# Side-chain preferences at the surface of a DUF1476 domain-containing protein

The surface that the binder covers on its target, a DUF1476 domain-containing protein, is largely helical, with a nonpolar patch of phenylalanine, valine and leucine set among lysines and glutamines. The binder is a 71-residue miniprotein that meets it with two helices. All structures and binding effects described here are computed, and none is measured.

Target sequence: MTTFDNREKSFEHGFAIGSELAFKARARRNQMIGLWAGEKLGMDAAAADAYASELVALDLKPEADDVVFERIAEDFAKAGVAQSHHQIRRNMMQMQIEAERQVRESV

Starting binder: HEEEEEEEEEEEKEQLMRAIKIEINIIIILIKALEEAKNSPKPDKEIIRRIEIIIEFSIGQLIEQIRRLKA

Co-folded model of the target and the binder:
Amino acid sequence: MTTFDNREKSFEHGFAIGSELAFKARARRNQMIGLWAGEKLGMDAAAADAYASELVALDLKPEADDVVFERIAEDFAKAGVAQSHHQIRRNMMQMQIEAERQVRESV
Amino acid sequence: HEEEEEEEEEEEKEQLMRAIKIEINIIIILIKALEEAKNSPKPDKEIIRRIEIIIEFSIGQLIEQIRRLKA
């Protein structure tokens, strides 16, 4: 018997609690990075909120990967924003850590 | 000395207010995503159910945060 197999089955069937917190943390991270990116794009508060909402909606499926980063990188390149791919990823990582902290403390 | 304690208490209230604003914004964003998912030509019931559960959970957290602010 392998504990690794049991963890995989539990993860798939334990979809409810752990994945709900991860989903919320990912949505909160996407909101935060969207507000930051909107500011760098020169948006006012209402436009930045709408931009963040678009990023959250873009990344709702569990299998989605890098879609938020790619959208921000594309938008920054089109607008001539002087933020590198490394800077975007670093901010996303920092915001992921903070989002996970906020979600965990709320529970 | 007493001013430092008042500044720390006010800072904690400001942090809680920011957390409440964050929670409200997330709930609003999830409601928008829920409406889009429900109005899709081919709605994904699993995504819709997931968003609904998280919205309900988030509303409970918001109520608790507001209760803490008023305490």
């Amino acid at each position: 018997m392998t504990t690794f197999d049991n963890r995989e089955k539990s993860f798939e069937h334990g979809f409810a609690i752990g994945s709900e917190l991860a989903f919320k943390a990912r949505a909160r991270r996407n909101q935060m990075i969207g507000l930051w990116a909107g500011e760098k794009l020169g948006m006012d508060a209402a436009a930045a909120d709408a931009y963040a909402s678009e990023l959250v909606a873009l990344d709702l499926k569990p299998e989605a990967d890098d879609v938020v980063f790619e959208r921000i990188a594309e938008d920054f390149a089109k607008a001539g924003v002087a933020q590198s791919h490394h800077q975007i990823r670093r901010n996303m990582m920092q915001m992921q850590i903070e989002a996970e902290r906020q979600v965990r403390e709320s529970v | 000395h007493e001013e430092e304690e008042e500044e720390e208490e006010e800072e904690e209230k400001e942090q809680l207010m920011r957390a409440i604003k964050i929670e409200i914004n997330i709930i609003i964003i999830l409601i928008k995503a829920l409406e889009e998912a429900k109005n899709s030509p081919k709605p994904d019931k699993e995504i819709i159910r997931r968003i609904e559960i998280i919205i309900e959970f988030s509303i409970g957290q918001l109520i608790e945060q507001i209760r803490r602010l008023k305490a």

Each candidate carries swaps in the binder and is compared with the incumbent, the best design so far.

## 1. Gln61Tyr

Predicted affinity falls with Gln61Tyr, in helix 2, and the starting design stays. Glutamine hydrogen-bonds to target Lys24. The variant cannot be placed reliably, so loss of that bond is only a possible explanation.

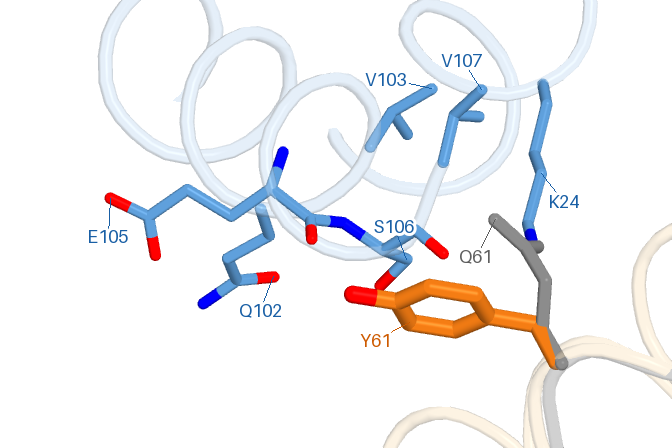
Gln61Tyr overlaid on the earlier pose near target Lys24 and Ser106, with the old side chain gray, the new orange and target residues blue. Only one of the repeated predictions is pictured each time, with dashes for its possible hydrogen bonds; a bond that most other predictions lack is treated as absent in the text.

## 2. Phe57Ser

With Phe57Ser, in helix 2, predicted affinity rises sharply, and the candidate becomes the incumbent. Phenylalanine has no lasting target contact, whereas serine hydrogen-bonds to target Glu20, suggesting that a small hydroxyl suits this acidic neighbor. Helix 1 also gains contacts: binder Ile22 and Glu23 reach target Ser106, and binder Ile29 meets target Arg28.

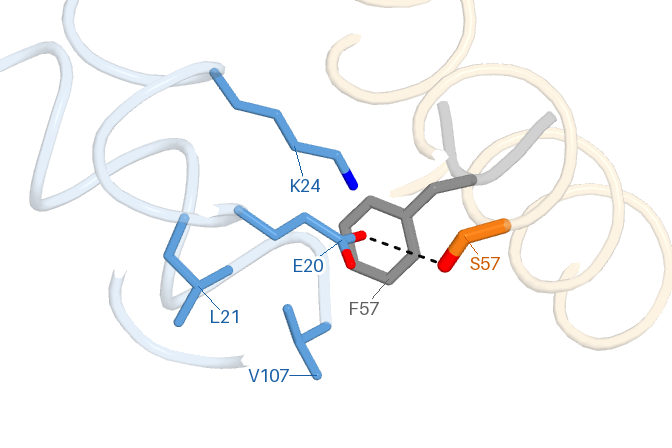
Phe57Ser beside target Glu20, Leu21 and Lys24.

## 3. Lys70Asn

Lys70Asn leaves predicted affinity essentially unchanged and is not kept. Neither residue, at the end of helix 2, engages the target. Elsewhere, binder Arg50 loses its hydrogen bond to target Ser19 without evident cost.

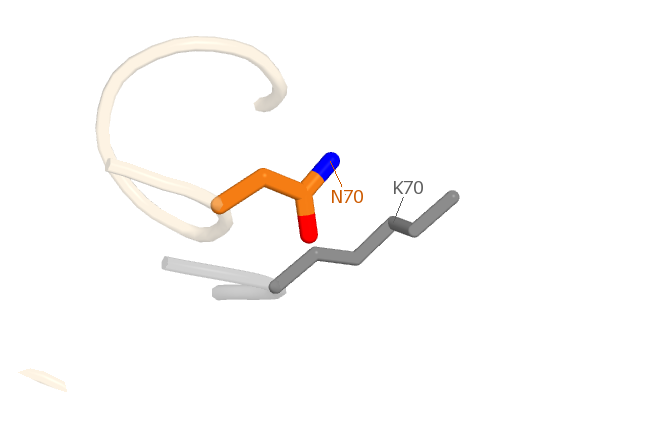
Lys70Asn, with no target residue near enough to draw.

## 4. Ile26Tyr

The calculation strongly disfavors Ile26Tyr, in helix 1, so isoleucine remains. It rests against target Lys24, and tyrosine additionally reaches target Ala27. However, the binder shifts: its Ala19 and Ile22 leave target Ser106, and Ile22 also leaves target Gln102. The ring probably fits only by displacing the helix.

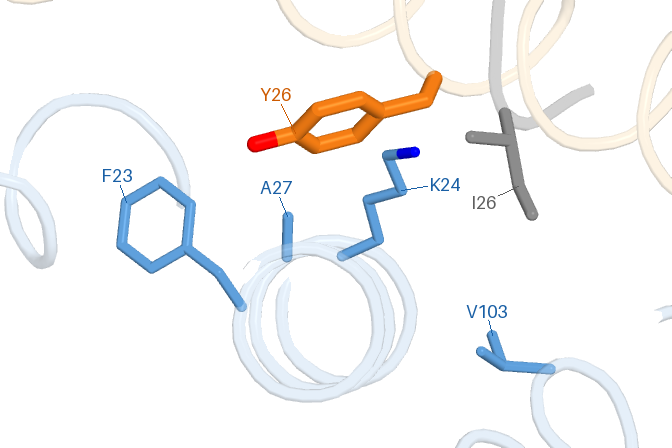
Ile26Tyr among target Phe23, Lys24, Ala27 and Val103.

## 5. Asp44Glu

The predicted effect of Asp44Glu, in the loop between the binder's helices, is neutral, and the incumbent stands. Aspartate grazes target Lys61, while the longer glutamate forms a salt bridge with it. Such pairs often yield little when water competes for both charges, which may apply here.

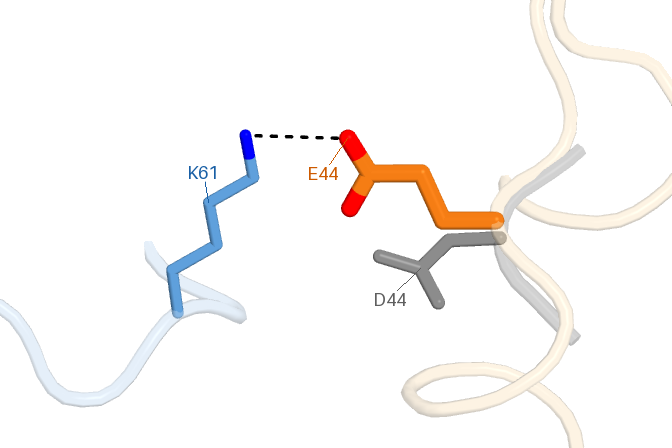
Asp44Glu next to target Lys61.

## 6. Glu46Lys

Glu46Lys reverses a charge in helix 2 with no appreciable change in predicted affinity, and is set aside. Neither side chain holds a persistent contact with the target.

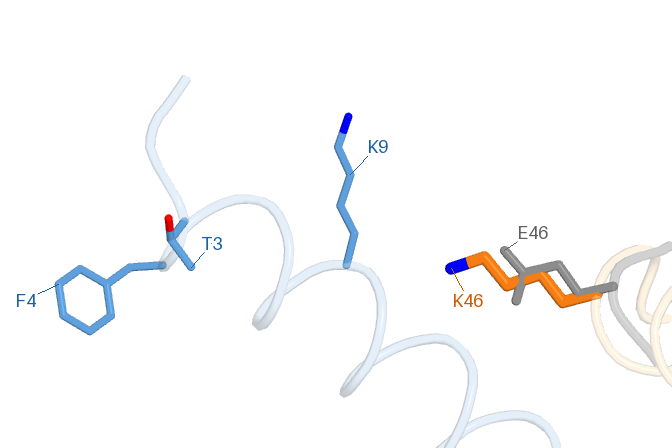
Glu46Lys with target Thr3, Phe4 and Lys9.

## 7. Ile47Tyr

Ile47Tyr, in helix 2, makes predicted affinity fall steeply and is dropped. Both side chains lie against target Leu60 and Lys61. The bond from binder Arg50 to target Ser19 disappears, but candidate 3 tolerates that loss. The contacts therefore leave the fall unexplained, although a compact aliphatic shape may fit better.

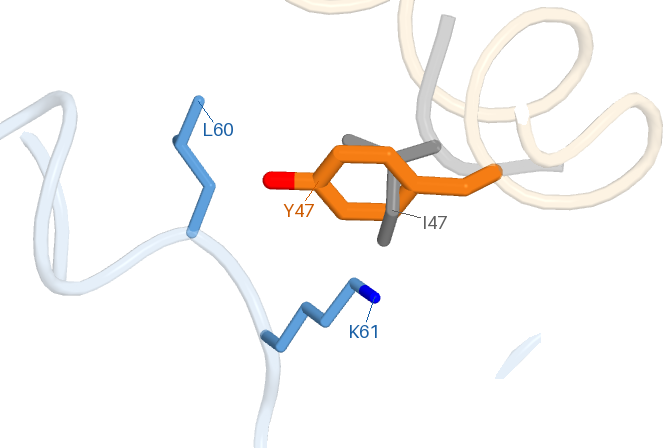
Ile47Tyr against target Leu60 and Lys61.

## 8. Asn25Asp, Ala33Leu and Arg50Trp

Together, Asn25Asp and Ala33Leu in helix 1 and Arg50Trp in helix 2 have a negative predicted effect, and none is retained. Aspartate turns a hydrogen bond with target Arg28 into a salt bridge. Leucine contacts target Phe23, Ala57 and Leu60, where alanine only brushes Val56 and Leu60. Tryptophan lies on target Ala16, Ser19 and Glu20, giving up arginine's bond to Ser19 and contact with Phe23.

Binder Ile29 meanwhile exchanges target Arg28 for Ser53, and binder Ile22 and Glu36 lose target Ser106 and Ala57, respectively. These disturbances may outweigh the gains, but no single swap can be blamed.

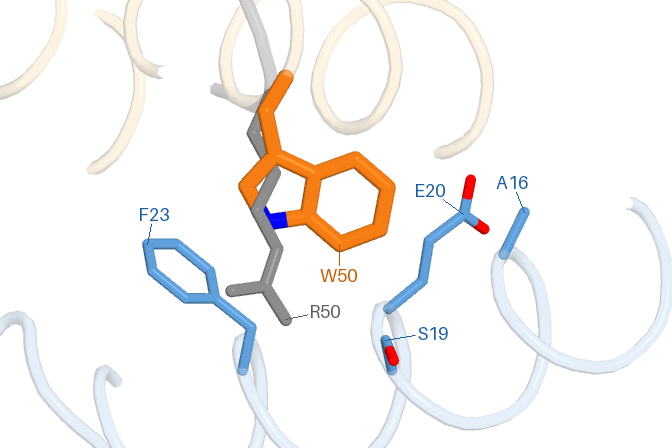
Arg50Trp with target Ala16, Ser19, Glu20 and Phe23.

## 9. Ala19Glu

Ala19Glu, in helix 1, is disfavored by the calculation, and alanine stays. Alanine sits against target Ser106, whereas glutamate brings its negative charge close to target Glu105, making repulsion a likely cause. Binder Asn25 gains a hydrogen bond to target Gln31, but binder Ile22 and Ile29 part from target Ser106 and Arg28, respectively.

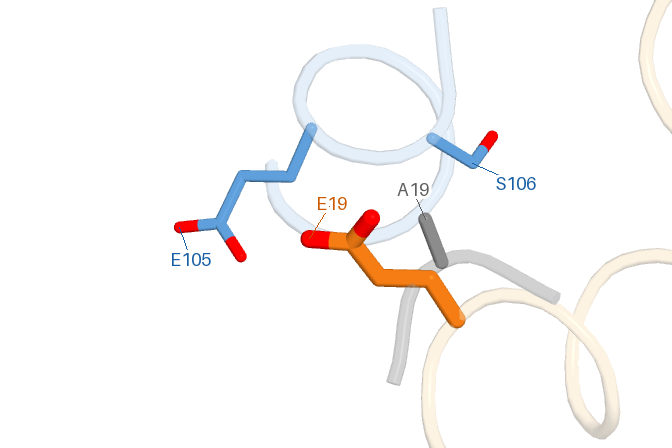
Ala19Glu near target Glu105 and Ser106.

## 10. Ala33Arg, Ile54Glu and Ser57Thr

Combining Ala33Arg in helix 1 with Ile54Glu and Ser57Thr in helix 2 has a strongly negative predicted effect, so the incumbent holds. In that incumbent, Ala33 skims target Val56 and Leu60, Ile54 covers target Glu20, Phe23 and Lys24, and Ser57 bonds to target Glu20. New charges near nonpolar surface could be costly, but the variant has no dependable placement and the swaps cannot be separated.

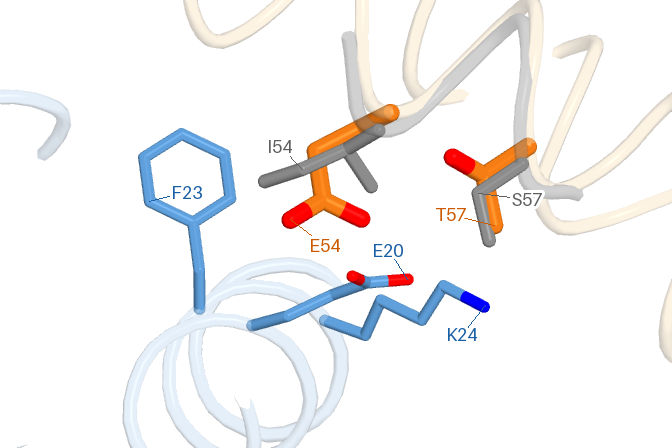
Ile54Glu and Ser57Thr overlaid on the earlier pose beside target Glu20, Phe23 and Lys24.

## 11. Glu36Ile

Glu36Ile, in helix 1, is strongly favored by the calculation and is carried forward. Glutamate touches only target Ala57, while isoleucine spans Ser53, Glu54 and Ala57. Broader packing and removal of an acid near target Glu54 may both help. Binder Ala33 also settles onto target Val56 and Ala57, and binder Ile22 reaches target Glu105, although binder Asn25 loses its bond to target Arg28.

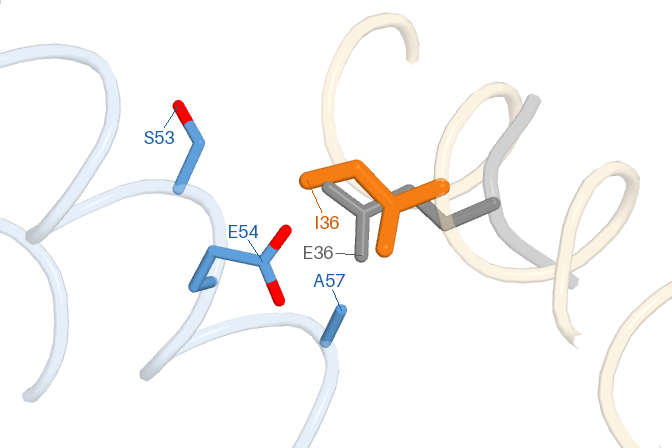
Glu36Ile facing target Ser53, Glu54 and Ala57.

## 12. Ile26Leu

Predicted affinity falls with Ile26Leu, in helix 1, and the swap is discarded. Leucine preserves the contact with target Lys24 and adds target Val103, so the contacts offer no clear cause. Its different branching may matter.

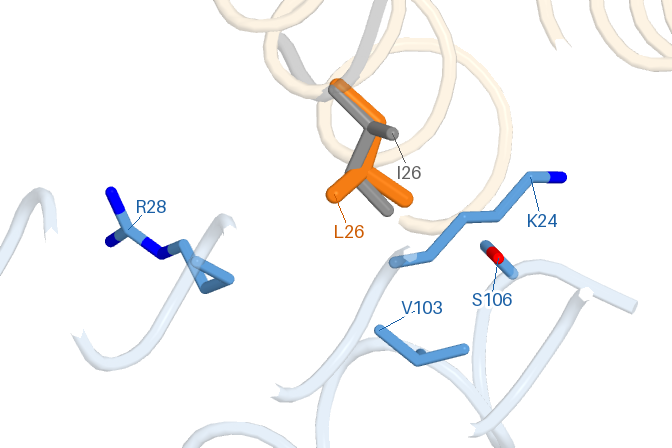
Ile26Leu among target Lys24, Arg28, Val103 and Ser106.

## 13. Glu23Gln, Ile36Val and Leu69Phe

The joint predicted effect of Glu23Gln, Ile36Val and Leu69Phe is positive, and all three enter the incumbent. In helix 1, glutamine hydrogen-bonds to target Lys24, replacing glutamate's salt bridge to it and bond to target Ser106. Valine retains isoleucine's contacts with target Ser53, Glu54 and Ala57. Position 69, in helix 2, has no stable target partner before or after.

Binder Lys32 now meets target Asp49, and binder Gln61 bonds to target Glu20. These additions may contribute, but the credit belongs to the swaps as a set.

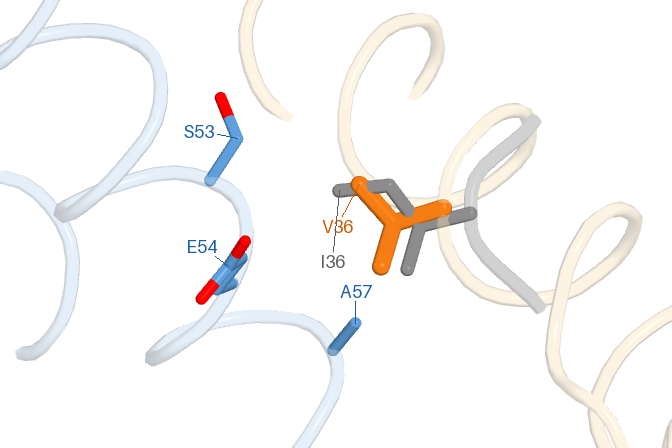
Ile36Val facing target Ser53, Glu54 and Ala57.

## 14. His1Asn

The calculation is indifferent to His1Asn, and histidine is kept. Neither residue at the binder's amino terminus maintains contact with the target.

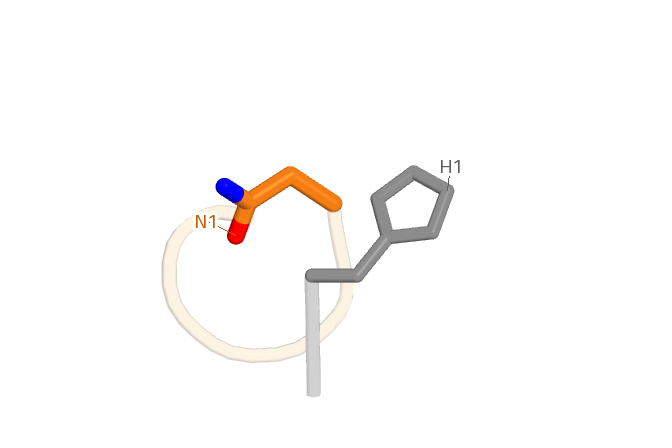
His1Asn, with no target residue within drawing range.

## 15. Ala19Gln, Leu30Val and Ser58Pro

With Ala19Gln and Leu30Val in helix 1 and Ser58Pro in helix 2, predicted affinity falls sharply, leaving the incumbent in place. Glutamine stays against target Ser106 and adds a bond to its backbone, and valine, like leucine, touches target Phe23. Proline forfeits serine's hydrogen bond to target Lys24.

Along helix 2, binder Ile47, Arg50 and Ile54 lose target Leu60, Phe23 and Glu20, respectively. This pattern fits proline's tendency to distort helices, though its effect is not isolated.

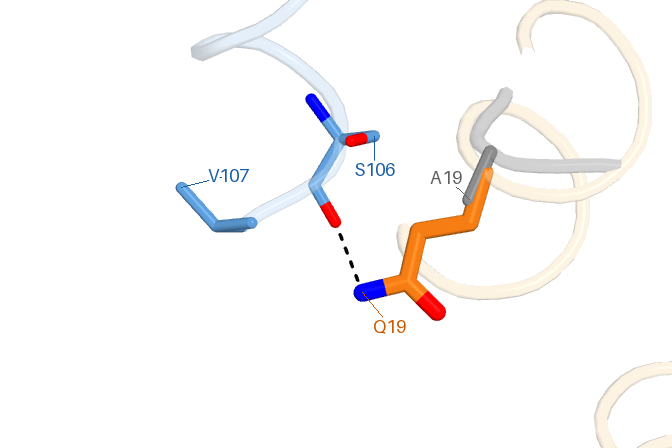
Ala19Gln near target Ser106 and Val107, with the old binder overlaid on the new pose.

## 16. Ile26Leu

Repeated on the present incumbent, Ile26Leu leaves predicted affinity about level and is not adopted. Leucine again touches target Val103 as well as Lys24, while binder Gln61 loses its bond to that lysine. The contacts do not explain the difference from candidate 12, which suggests a dependence on the surrounding sequence.

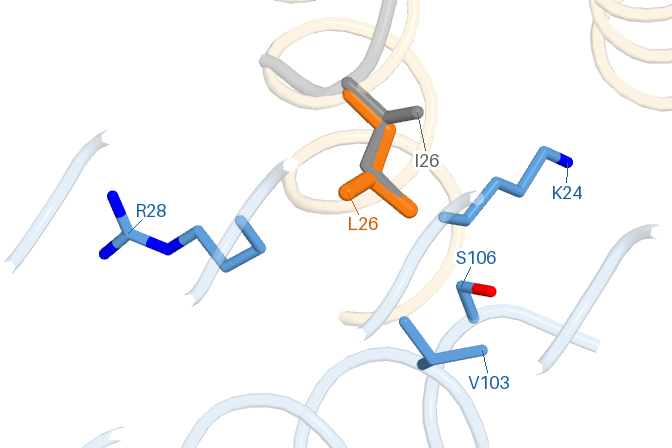
Ile26Leu with target Lys24, Arg28, Val103 and Ser106.

## 17. Ile29Tyr

Ile29Tyr, in helix 1, has a large negative predicted effect and is rejected. Isoleucine nestles among target Ala27, Arg28, Gln31 and Val56, of which tyrosine keeps only Gln31. Binder Val36 also loses target Glu54. The ring is probably too large for this site.

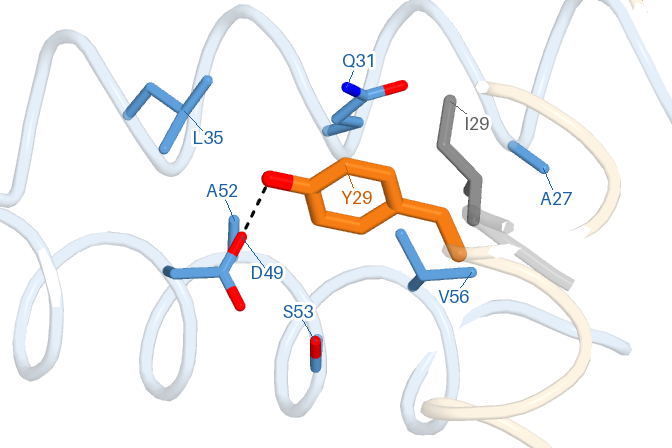
Ile29Tyr near target Ala27, Gln31 and Val56.

## The final design and what the target asks of a binder

Candidate 13 is the best design overall, with a confidently modelled interface and far higher predicted affinity than the start. Its net swaps are Glu23Gln, Glu36Val, Phe57Ser and Leu69Phe.

Final binder: HEEEEEEEEEEEKEQLMRAIKIQINIIIILIKALEVAKNSPKPDKEIIRRIEIIIESSIGQLIEQIRRFKA

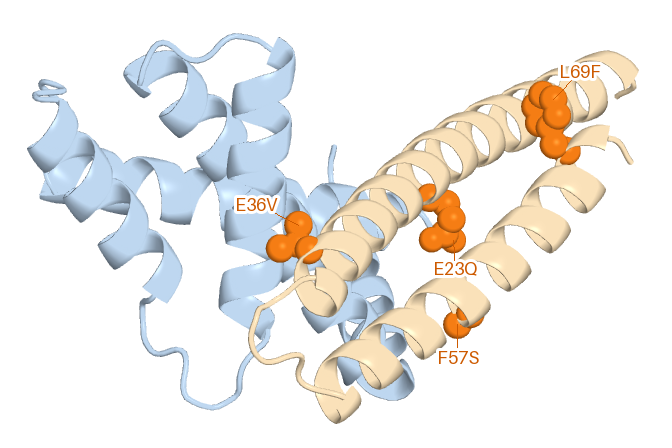
The final complex, with the target pale blue, the binder pale orange and side chains that differ from the start as orange spheres.

The predictions favor a center of compact aliphatic side chains. Binder Ile26 lies on target Lys24, Ile29 between target Ala27 and Val56, and Ile47 on target Leu60 and Lys61. Binder Leu30, Ile51 and Ile54 cover target Phe23, though none is varied alone. Position 36 does well with a branched nonpolar residue against target Ser53, Glu54 and Ala57.

Around this center, the predictions favor uncharged hydrogen-bonding groups: binder Ser57 and Gln61 toward target Glu20, and binder Gln23, Ser58 and Gln61 toward target Lys24. They disfavor tyrosine at binder positions 26, 29, 47 and 61 and glutamate at 19. Less certainly, they argue against charges at 33 and 54 and proline at 58. An added contact or salt bridge does not by itself raise predicted affinity, so each swap is best judged by how the whole interface responds.